A nanobody on a plasmid stabilization protein: reading an interface one change at a time

The target was a plasmid stabilization protein from Anaerolineae, and the chain used here may be only one domain of it. Proteins with this name are often the toxin half of a toxin-antitoxin pair that helps bacteria keep their plasmids. The binder was a nanobody, a single antibody domain that reaches its target mainly through three loops, CDR1, CDR2 and CDR3. Residues in both proteins are numbered sequentially along the chains shown.

Target sequence: MGYYNIEVDKEVCKDIRRLPGSIRQRVWKAIRSLENNITPHNSKELDTEKAGIQLDADSKLYRIRIGVWRIIYFVEEDYQQVSVLGVRKRPPYQYDDLKKLFDRIQ

Starting nanobody: EVQLVESGGGLVQPGGSLRLSCAASDYISDFISVGWYRQAPGKGREFVAAILIDGDKRYADSVKGRFTISRDNSKNTVYLQMNSLRAEDTAVYYCAASYSINGPPDYWGQGTQVTVSS

Modelled complex:
């Protein structure tokens, strides 16, 4: 497998910049590491059916846990593409929030 | 609108040094990477160096050990220190800013010419 292409939406980049400094650095490091491993040990696949998100068979929605923060990202394996959709503090994800994040990149 | 303006190009002898600057009209900290590409006549643009938002630095193999990228957030500027220059380094050097790692840049500067003459 080659390296993945990692895209981070302009507004997500701004949101990450506003995070506390040590968390911001950890978030960027985690995002950068997705180049080589799209499912690190602290990742979890998200239930797109409950969110009303229709995906191709080779595409999946994940989150990475960093303390109270979660990085939400979408992987298209056929294109070797990762899209970072957002960073959320730990309350449970609302399914409409996940759909809104996903719809912004479509 | 983001504008990137390069400066510091010129004519230099082999083995010499130049320092390129890229000044941005907006916060460089809003991009995942800011870096440099170059294009020799009749060739495509090739990656030279980038500094990622977390401070990580990446270099093309052809320039490792000779070129150093750095960033000054207070001046909103990225630098490329080019040492031990060779004729094959002759090119137009472009500053580029990106919202991606390994993807194409989103913004380009106008370029600055670097000529290494033997």

The site on the target combined three kinds of surface. Its helices offered a positively charged face, with Lys10, Lys14, Arg17 and Arg32, broken by the broad ring of Trp28 and the acid Glu35. A strand, Asn5 to Glu7, offered backbone groups that could hydrogen-bond. The loops beside it added Met1, Tyr4, Val8 and Asp9.

The starting nanobody met this surface with all three loops. In CDR1, Asp30 paired with the target's Arg17, and Ile32 sat against Val8, Cys13 and Trp28. In CDR2, Asp54 and Asp56 formed salt bridges with Arg32, Arg58 formed one with Glu35, Ile53 lay on Trp28, and Leu52 touched Arg32. In CDR3, the backbones of Tyr99 and Ile101 hydrogen-bonded with those of Val8 and Ile6.

Every structure and every outcome below was computed, not measured: a structure prediction model scored the interface of each variant, and those scores are the basis for every statement about stronger or weaker binding. The template is the best design so far, and each variant was compared with it.

The first variant was S29I/D30Q/R58H. In the template, Ser29 only grazed the target's Arg17, Asp30 held Arg17 by a salt bridge and lay against Lys14, and Arg58 paired with Glu35 despite sitting near the like-charged Arg32. The variant is expected to be a much weaker binder, so the template stayed as it was. The model no longer placed the nanobody with confidence, which leaves no new contacts to interpret. One likely factor is that D30Q removed a negative charge facing a basic patch, but the three changes were not separated.

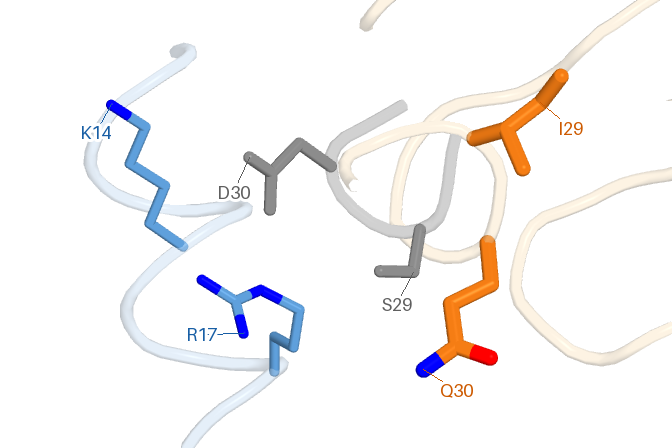
S29I and D30Q laid onto the earlier design's pose, near target residues Lys14 and Arg17, with the old side chains gray, the new ones orange and the target's residues blue. Throughout, dashed lines are the polar contacts of just the one model drawn; a bond that most other predictions lack is treated as absent in the text.

The variant S29Q/I32L/I53V changed two CDR1 positions and one in CDR2. Ser29 had grazed Arg17, Ile32 had rested on Val8, Cys13 and Trp28, and Ile53 had covered part of Trp28. Predicted affinity increased, and all three changes were carried into the template. Gln29 now lightly touched both Arg17 and Trp28, Leu32 met Ile6, Val8 and Trp28, and Val53 stayed on Trp28. Nearby, Tyr27 and Asp30 gained contact with Arg17. The two nonpolar swaps kept greasy side chains against a largely greasy pocket, which may have helped, though the gain belongs to the group.

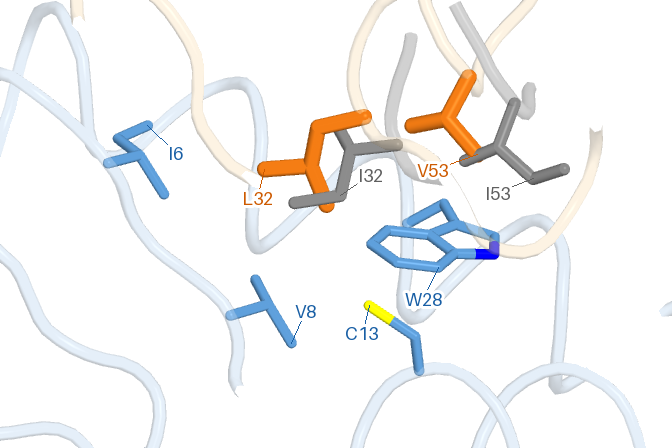
I32L and I53V beside target residues Ile6, Val8, Cys13 and Trp28.

In D30S/L32V/R58D, the template's Asp30 touched Cys13, Lys14 and Arg17 and formed its salt bridge with Arg17. Leu32 filled the space by Ile6, Val8 and Trp28, and Arg58 paired with Glu35. The modelled interaction became much weaker, and the template was kept. No reliable placement emerged, so the new side chains cannot be assigned contacts. R58D probably contributed, since it put a negative charge where the partner, Glu35, was also negative. How much each change cost is unknown.

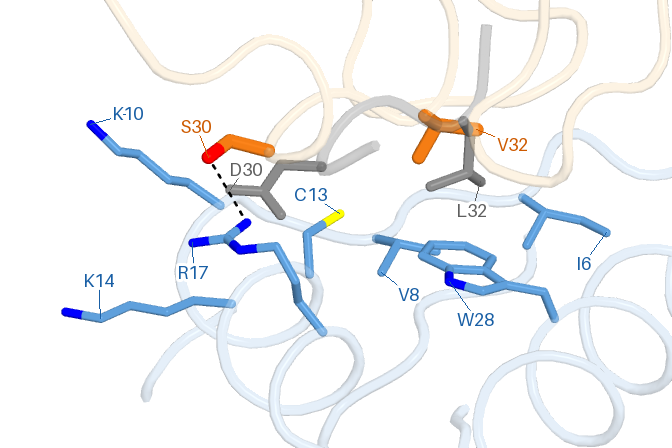
L32V and D30S near target residues Ile6, Val8, Lys10, Cys13, Lys14, Arg17 and Trp28.

The variant D30S/D56T/Y107F altered two acids and a tyrosine. Asp30 and Asp56 had formed salt bridges with the target's Arg17 and Arg32, while Tyr107 had just brushed Lys10. This variant is expected to be a weaker binder than the template, which therefore did not change. Here the pose could be read: Ser30 hydrogen-bonded to Arg17, Thr56 hydrogen-bonded to Arg32, and Phe107 had no lasting contact with the target. The likely reason is that neutral hydroxyls replaced two full negative charges facing arginines. The part played by Y107F was not isolated.

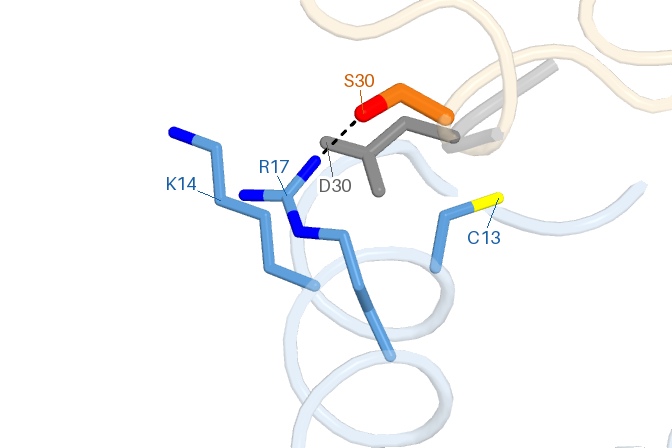
D30S near target residues Cys13, Lys14 and Arg17.

D54Y was a single change in CDR2, where Asp54 had touched Arg32 and formed a salt bridge with it. Predicted affinity was essentially unchanged, and the template kept its aspartate. Tyr54 lay against both Trp28 and Arg32. Elsewhere, the nanobody's Asp26 gained a salt bridge with Lys10 and Tyr99 reached Asp9, while Asp30 lost its packing on Cys13 and Arg17 and Leu52 left Arg32. An aromatic ring can rest on both tryptophan and arginine, which may have made up for the lost charge pair.

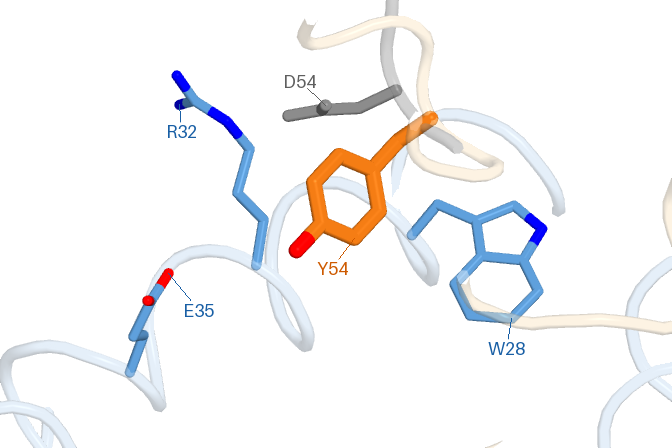
D54Y beside target residues Trp28, Arg32 and Glu35.

G103M added a long side chain to CDR3 where glycine had none, and Gly103 had only skimmed the target's Asn5. The model ranked the two designs about level, so Gly103 remained in the template. Met103 did gain contact with Asn5 and Glu7, while Asp30 lost its touch on Lys14. The new contacts were with polar residues, a poor match for a greasy side chain, which may be why more contact brought no clear benefit.

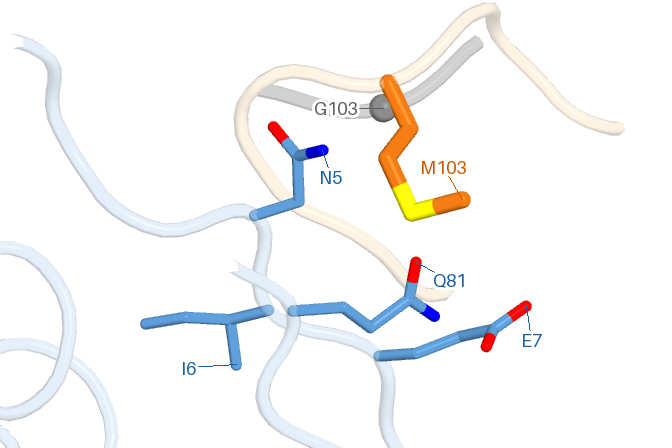
G103M near target residues Asn5, Ile6, Glu7 and Gln81.

The variant Q29I/L52Q/V53M replaced three residues at once. Gln29 had lightly touched Arg17 and Trp28, Leu52 had lain against Arg32, and Val53 had covered Trp28. A much weaker binder is expected, and none of the three changes was kept. The model lost confidence in how the nanobody sat, so the contacts cannot explain the drop. Q29I put a nonpolar side chain beside the charged Arg17, a plausible problem, but this variant alone cannot show which change did the damage.

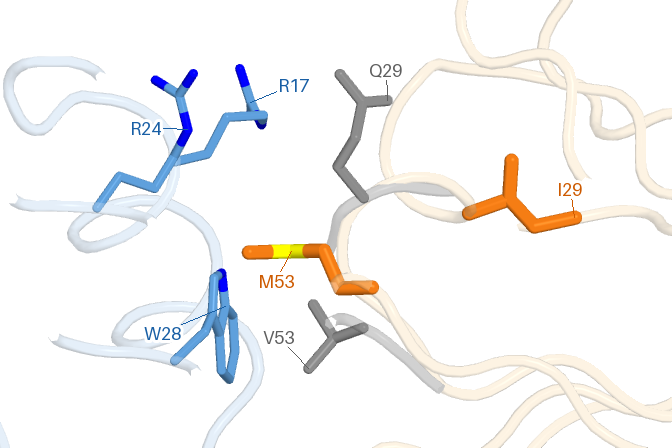
V53M and Q29I laid onto the earlier design's pose, near target residues Arg17, Arg24 and Trp28.

V53Y/D54E/R58N worked entirely within CDR2. Val53 sat on Trp28, Asp54 paired with Arg32, and Arg58 paired with Glu35. Predicted affinity fell sharply, and the template again stood. No dependable pose was available for the new residues. R58N gave up the positive charge opposite Glu35, a likely cost, whereas D54E at least kept its charge. The effects of the larger Tyr53 and the longer Glu54 cannot be told apart here.

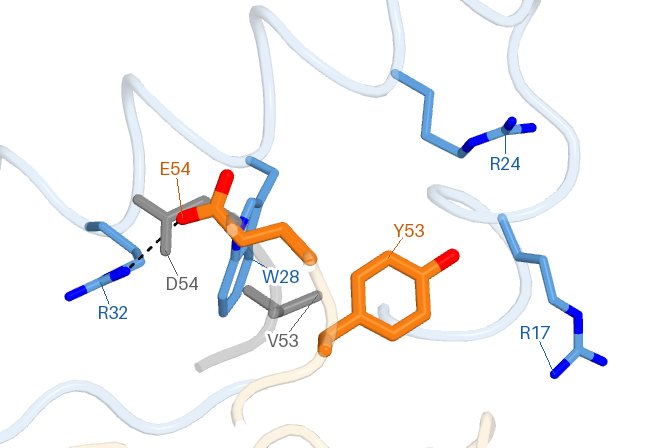
D54E and V53Y near target residues Arg17, Arg24, Trp28 and Arg32.

Q29I was then tested by itself. The template's Gln29 made only light contact with Arg17 and Trp28. Even so, the modelled interaction weakened greatly, and Gln29 was retained. Confidence in the placement was lost, as it had been when this change came with two others. A greasy isoleucine is a poor neighbour for a charged arginine, but the contacts being replaced were so slight that they do not account for a fall of this size.

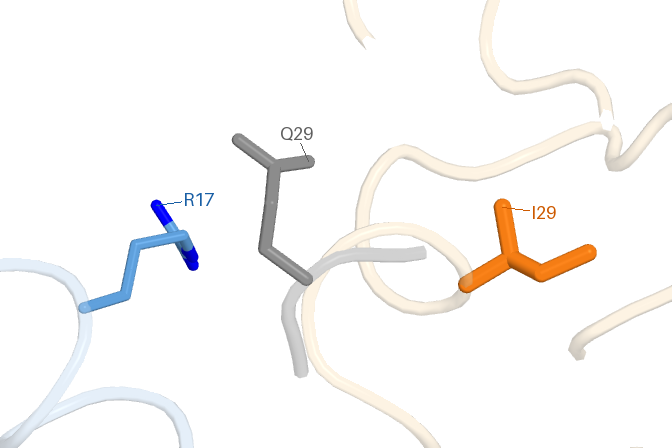
Q29I laid onto the earlier design's pose, near target residue Arg17.

Y27F removed one hydroxyl group from CDR1. Tyr27 had lain against the target's Arg17. The variant is expected to bind about as well as the template, which kept its tyrosine. Phe27 held the same contact with Arg17. The aromatic ring therefore seems to be what mattered at this position, with the hydroxyl adding little.

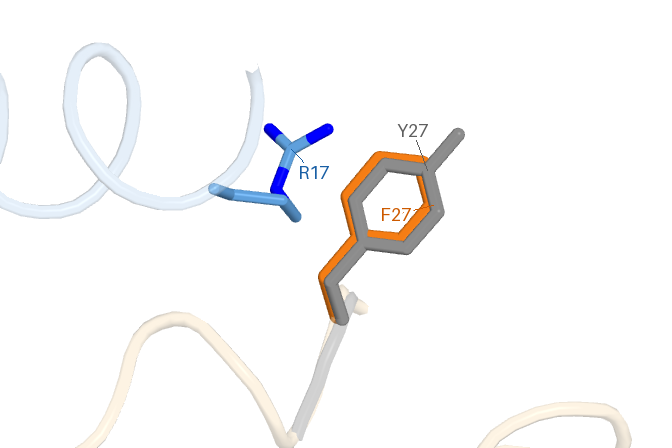
Y27F beside target residue Arg17.

The variant L52M/R58L/I101L spanned CDR2 and CDR3. Leu52 had touched Arg32, Arg58 had paired with Glu35, and Ile101 had joined its backbone to that of Ile6 while its side chain touched Ile6 and Arg32. A far weaker interaction was predicted, and the template was not altered. Met52 still met Arg32, and Leu101 kept the backbone bond and the contact with Ile6, now also touching Glu35. Leu58, however, had no stable partner on the target. Losing the charge pair with Glu35 is the clearest suspect, though the other two changes are not cleared.

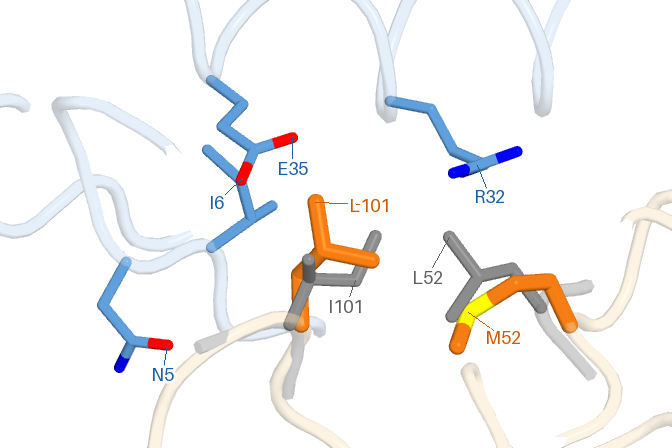
I101L and L52M near target residues Asn5, Ile6, Arg32 and Glu35.

L52S shortened one CDR2 side chain, the leucine that had rested on Arg32. The result was a large predicted loss of affinity, so Leu52 stayed. Ser52 only just reached Arg32. The disturbance spread into CDR1, where Asp30 lost its packing on Cys13 and Lys14 and Leu32 lost its contact with Ile6. A small polar side chain may have supported the neighbouring loops less well than a large greasy one, but the listed contacts do not fully explain so large a fall.

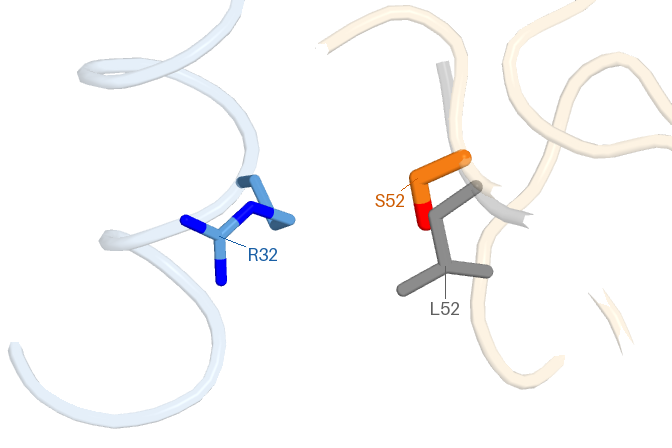
L52S beside target residue Arg32.

In D54V/S100E/I101V, Asp54 had paired with Arg32, Ser100 had packed against the target's Glu7, and Ile101 had made its backbone bond to Ile6 and touched Ile6 and Arg32. This variant is expected to be much weaker, and the template was left unchanged. The model settled on no trustworthy pose. S100E set one negative charge near another, Glu7, and D54V removed a charge that had faced Arg32. Either could have hurt, and the variant does not separate them.

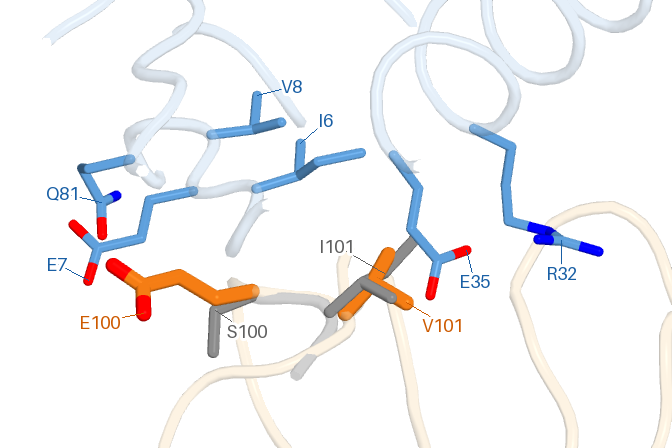
I101V and S100E laid onto the earlier design's pose, near target residues Ile6, Glu7, Val8, Arg32, Glu35 and Gln81.

D54W returned to the CDR2 aspartate that had formed a salt bridge with Arg32. Predicted affinity increased, and Trp54 became part of the template. The new ring lay on Trp28 and Arg32, Asp26 formed a salt bridge with Lys10, Tyr99 reached Asp9, and the backbone of Ile101 hydrogen-bonded to Asn5. Some packing by Asp30 and Leu52 was lost. A large aromatic surface suits Trp28 and can also rest on arginine. Tyrosine had made very similar contacts without a clear gain, so contacts alone do not show why tryptophan did better; its larger size is one possibility.

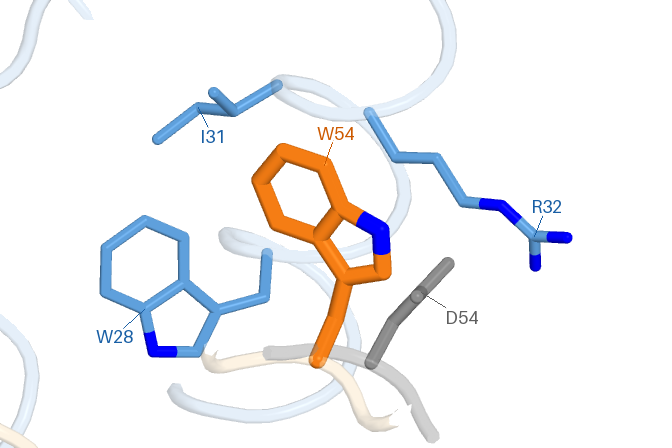
D54W beside target residues Trp28, Ile31 and Arg32.

W54E put an acid back at that position, this time in place of the tryptophan lying on Trp28 and Arg32. The variant is expected to be a weaker binder, and Trp54 was kept. Glu54 barely met Gln25 and Trp28 and formed no salt bridge with Arg32. The links from Asp26 to Lys10 and from Tyr99 to Asp9 also disappeared, although Leu52 regained Arg32. The probable reason is the loss of aromatic surface over Trp28, with no charge pair gained in exchange.

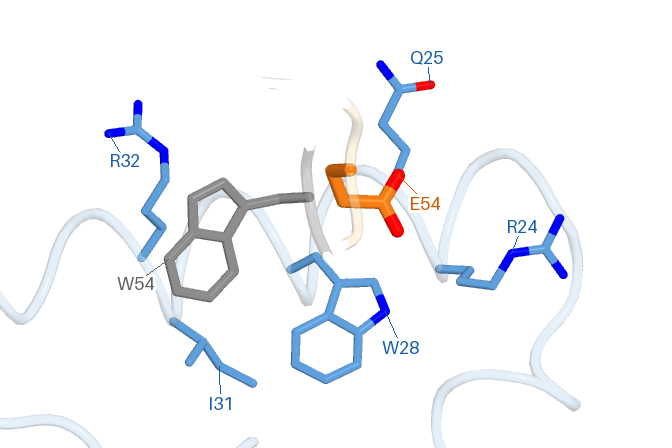
W54E near target residues Arg24, Gln25, Trp28, Ile31 and Arg32.

I101T changed the centre of CDR3. Ile101 had used its backbone to bond with Asn5 and Ile6, while its side chain touched Ile6. The modelled interaction became stronger, and Thr101 entered the template. Both backbone links remained, and the threonine side chain added hydrogen bonds to Asn5 and to the backbone of Ile6 while still touching Ile6. Asn102 and Arg58 also came into contact with Met1. A small side chain that is partly polar and partly greasy seems well suited to this strand.

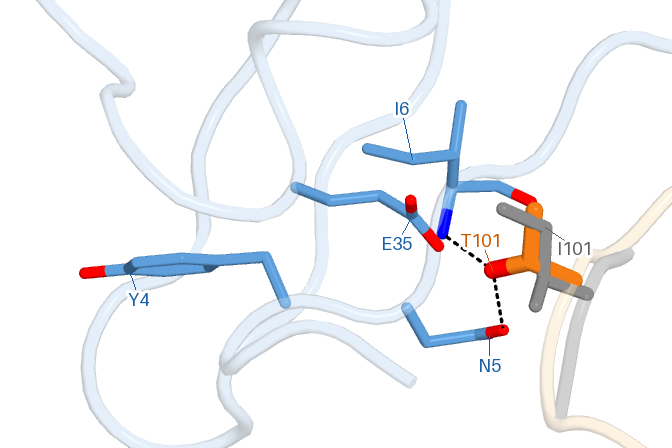
I101T beside target residues Tyr4, Asn5, Ile6 and Glu35.

T101S took away only a methyl group from the residue that now hydrogen-bonded to Asn5 and Ile6 and packed on Ile6. The two designs came out about equal in the prediction, and threonine was retained. Ser101 kept those hydrogen bonds and added one to Glu35, but lost the packing on Ile6, while Asn102 lost Met1. The hydroxyl, which both residues carry, is probably the feature that counts, with the methyl group making little net difference.

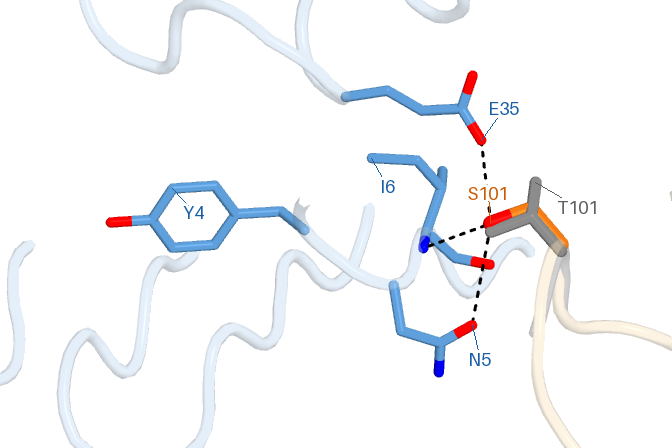
T101S beside target residues Tyr4, Asn5, Ile6 and Glu35.

The variant L32Q/W54E/D56E changed Leu32, which lay among Ile6, Val8 and Trp28; Trp54, which covered Trp28 and Arg32; and Asp56, which paired with Arg32. Predicted affinity dropped steeply, and the template survived intact. No confident placement was found. W54E had already been unfavourable alone, and L32Q put a polar side chain into a mostly greasy pocket, which may have added to the loss. The share due to D56E remains unknown.

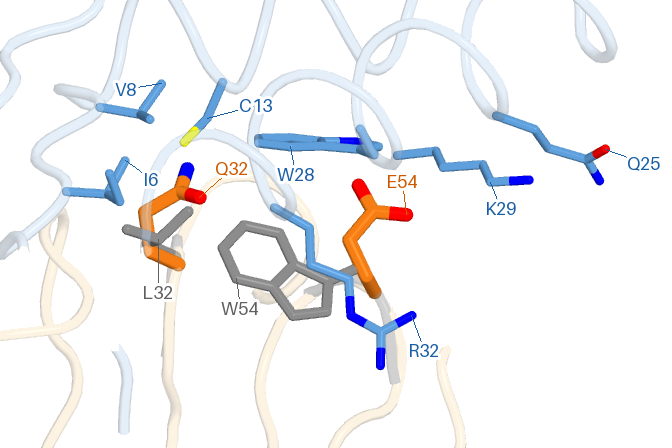
L32Q and W54E laid onto the earlier design's pose, near target residues Ile6, Val8, Cys13, Gln25, Trp28, Lys29 and Arg32.

The best design overall was therefore the template carrying S29Q, I32L, I53V, D54W and I101T. It is expected to be a much stronger binder than the starting nanobody, and the model placed its interface with confidence. Whether it binds in reality has not been tested.

Final nanobody: EVQLVESGGGLVQPGGSLRLSCAASDYIQDFLSVGWYRQAPGKGREFVAAILVWGDKRYADSVKGRFTISRDNSKNTVYLQMNSLRAEDTAVYYCAASYSTNGPPDYWGQGTQVTVSS

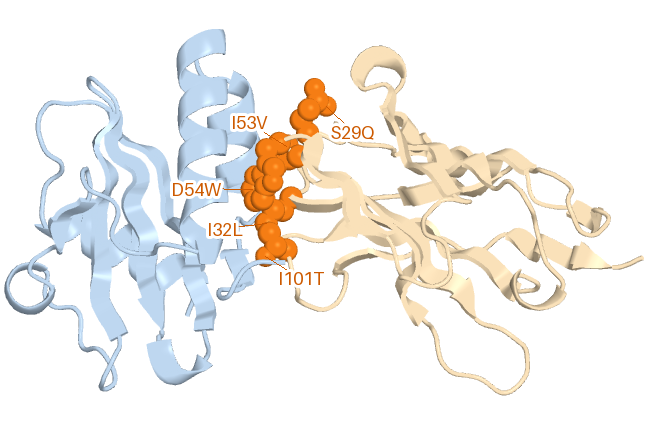
The whole final complex, with the target in pale blue, the binder in pale orange and the side chains that differ from the start shown as orange spheres.

What does this target want from a binder? Over the basic helices, the predictions favor acids. Asp30 faces Lys14 and Arg17, Asp56 pairs with Arg32, and Asp26 can reach Lys10. Replacing both Asp30 and Asp56 with small hydroxyl residues, along with a third change, was predicted to weaken binding. Arg58 is the counterpart, a positive charge for Glu35. Every variant that replaced it did poorly, but always alongside other changes, so its importance is likely rather than proven.

Around Trp28, the predictions favor greasy and aromatic surface: Leu32, Val53 and especially Trp54. At position 54, tryptophan beat both aspartate and glutamate in single changes, while tyrosine only matched aspartate. The case for Leu32 and Val53 is softer, because they arrived together with Gln29. Leu52 is best left alone, since serine there was costly. Its contact with Arg32 cannot be the whole reason, because the final design does without that contact.

Along the strand, CDR3 works largely through its backbone, with Tyr99, Thr101, Asn102 and Gly103 hydrogen-bonding to Val8, Asn5 and Ile6. At 101, a small side chain with a hydroxyl is favored, and threonine and serine were nearly interchangeable. Position 103 tolerated methionine without clear benefit, and position 27 appears to need an aromatic ring more than a hydroxyl.

The clearest thing to avoid is isoleucine at position 29, near Arg17, which was predicted to be damaging even alone. It is also sensible to avoid a polar residue at 52, an acid at 54 in place of tryptophan, and, more tentatively, a negative charge at 100 near Glu7 or at 58 near Glu35.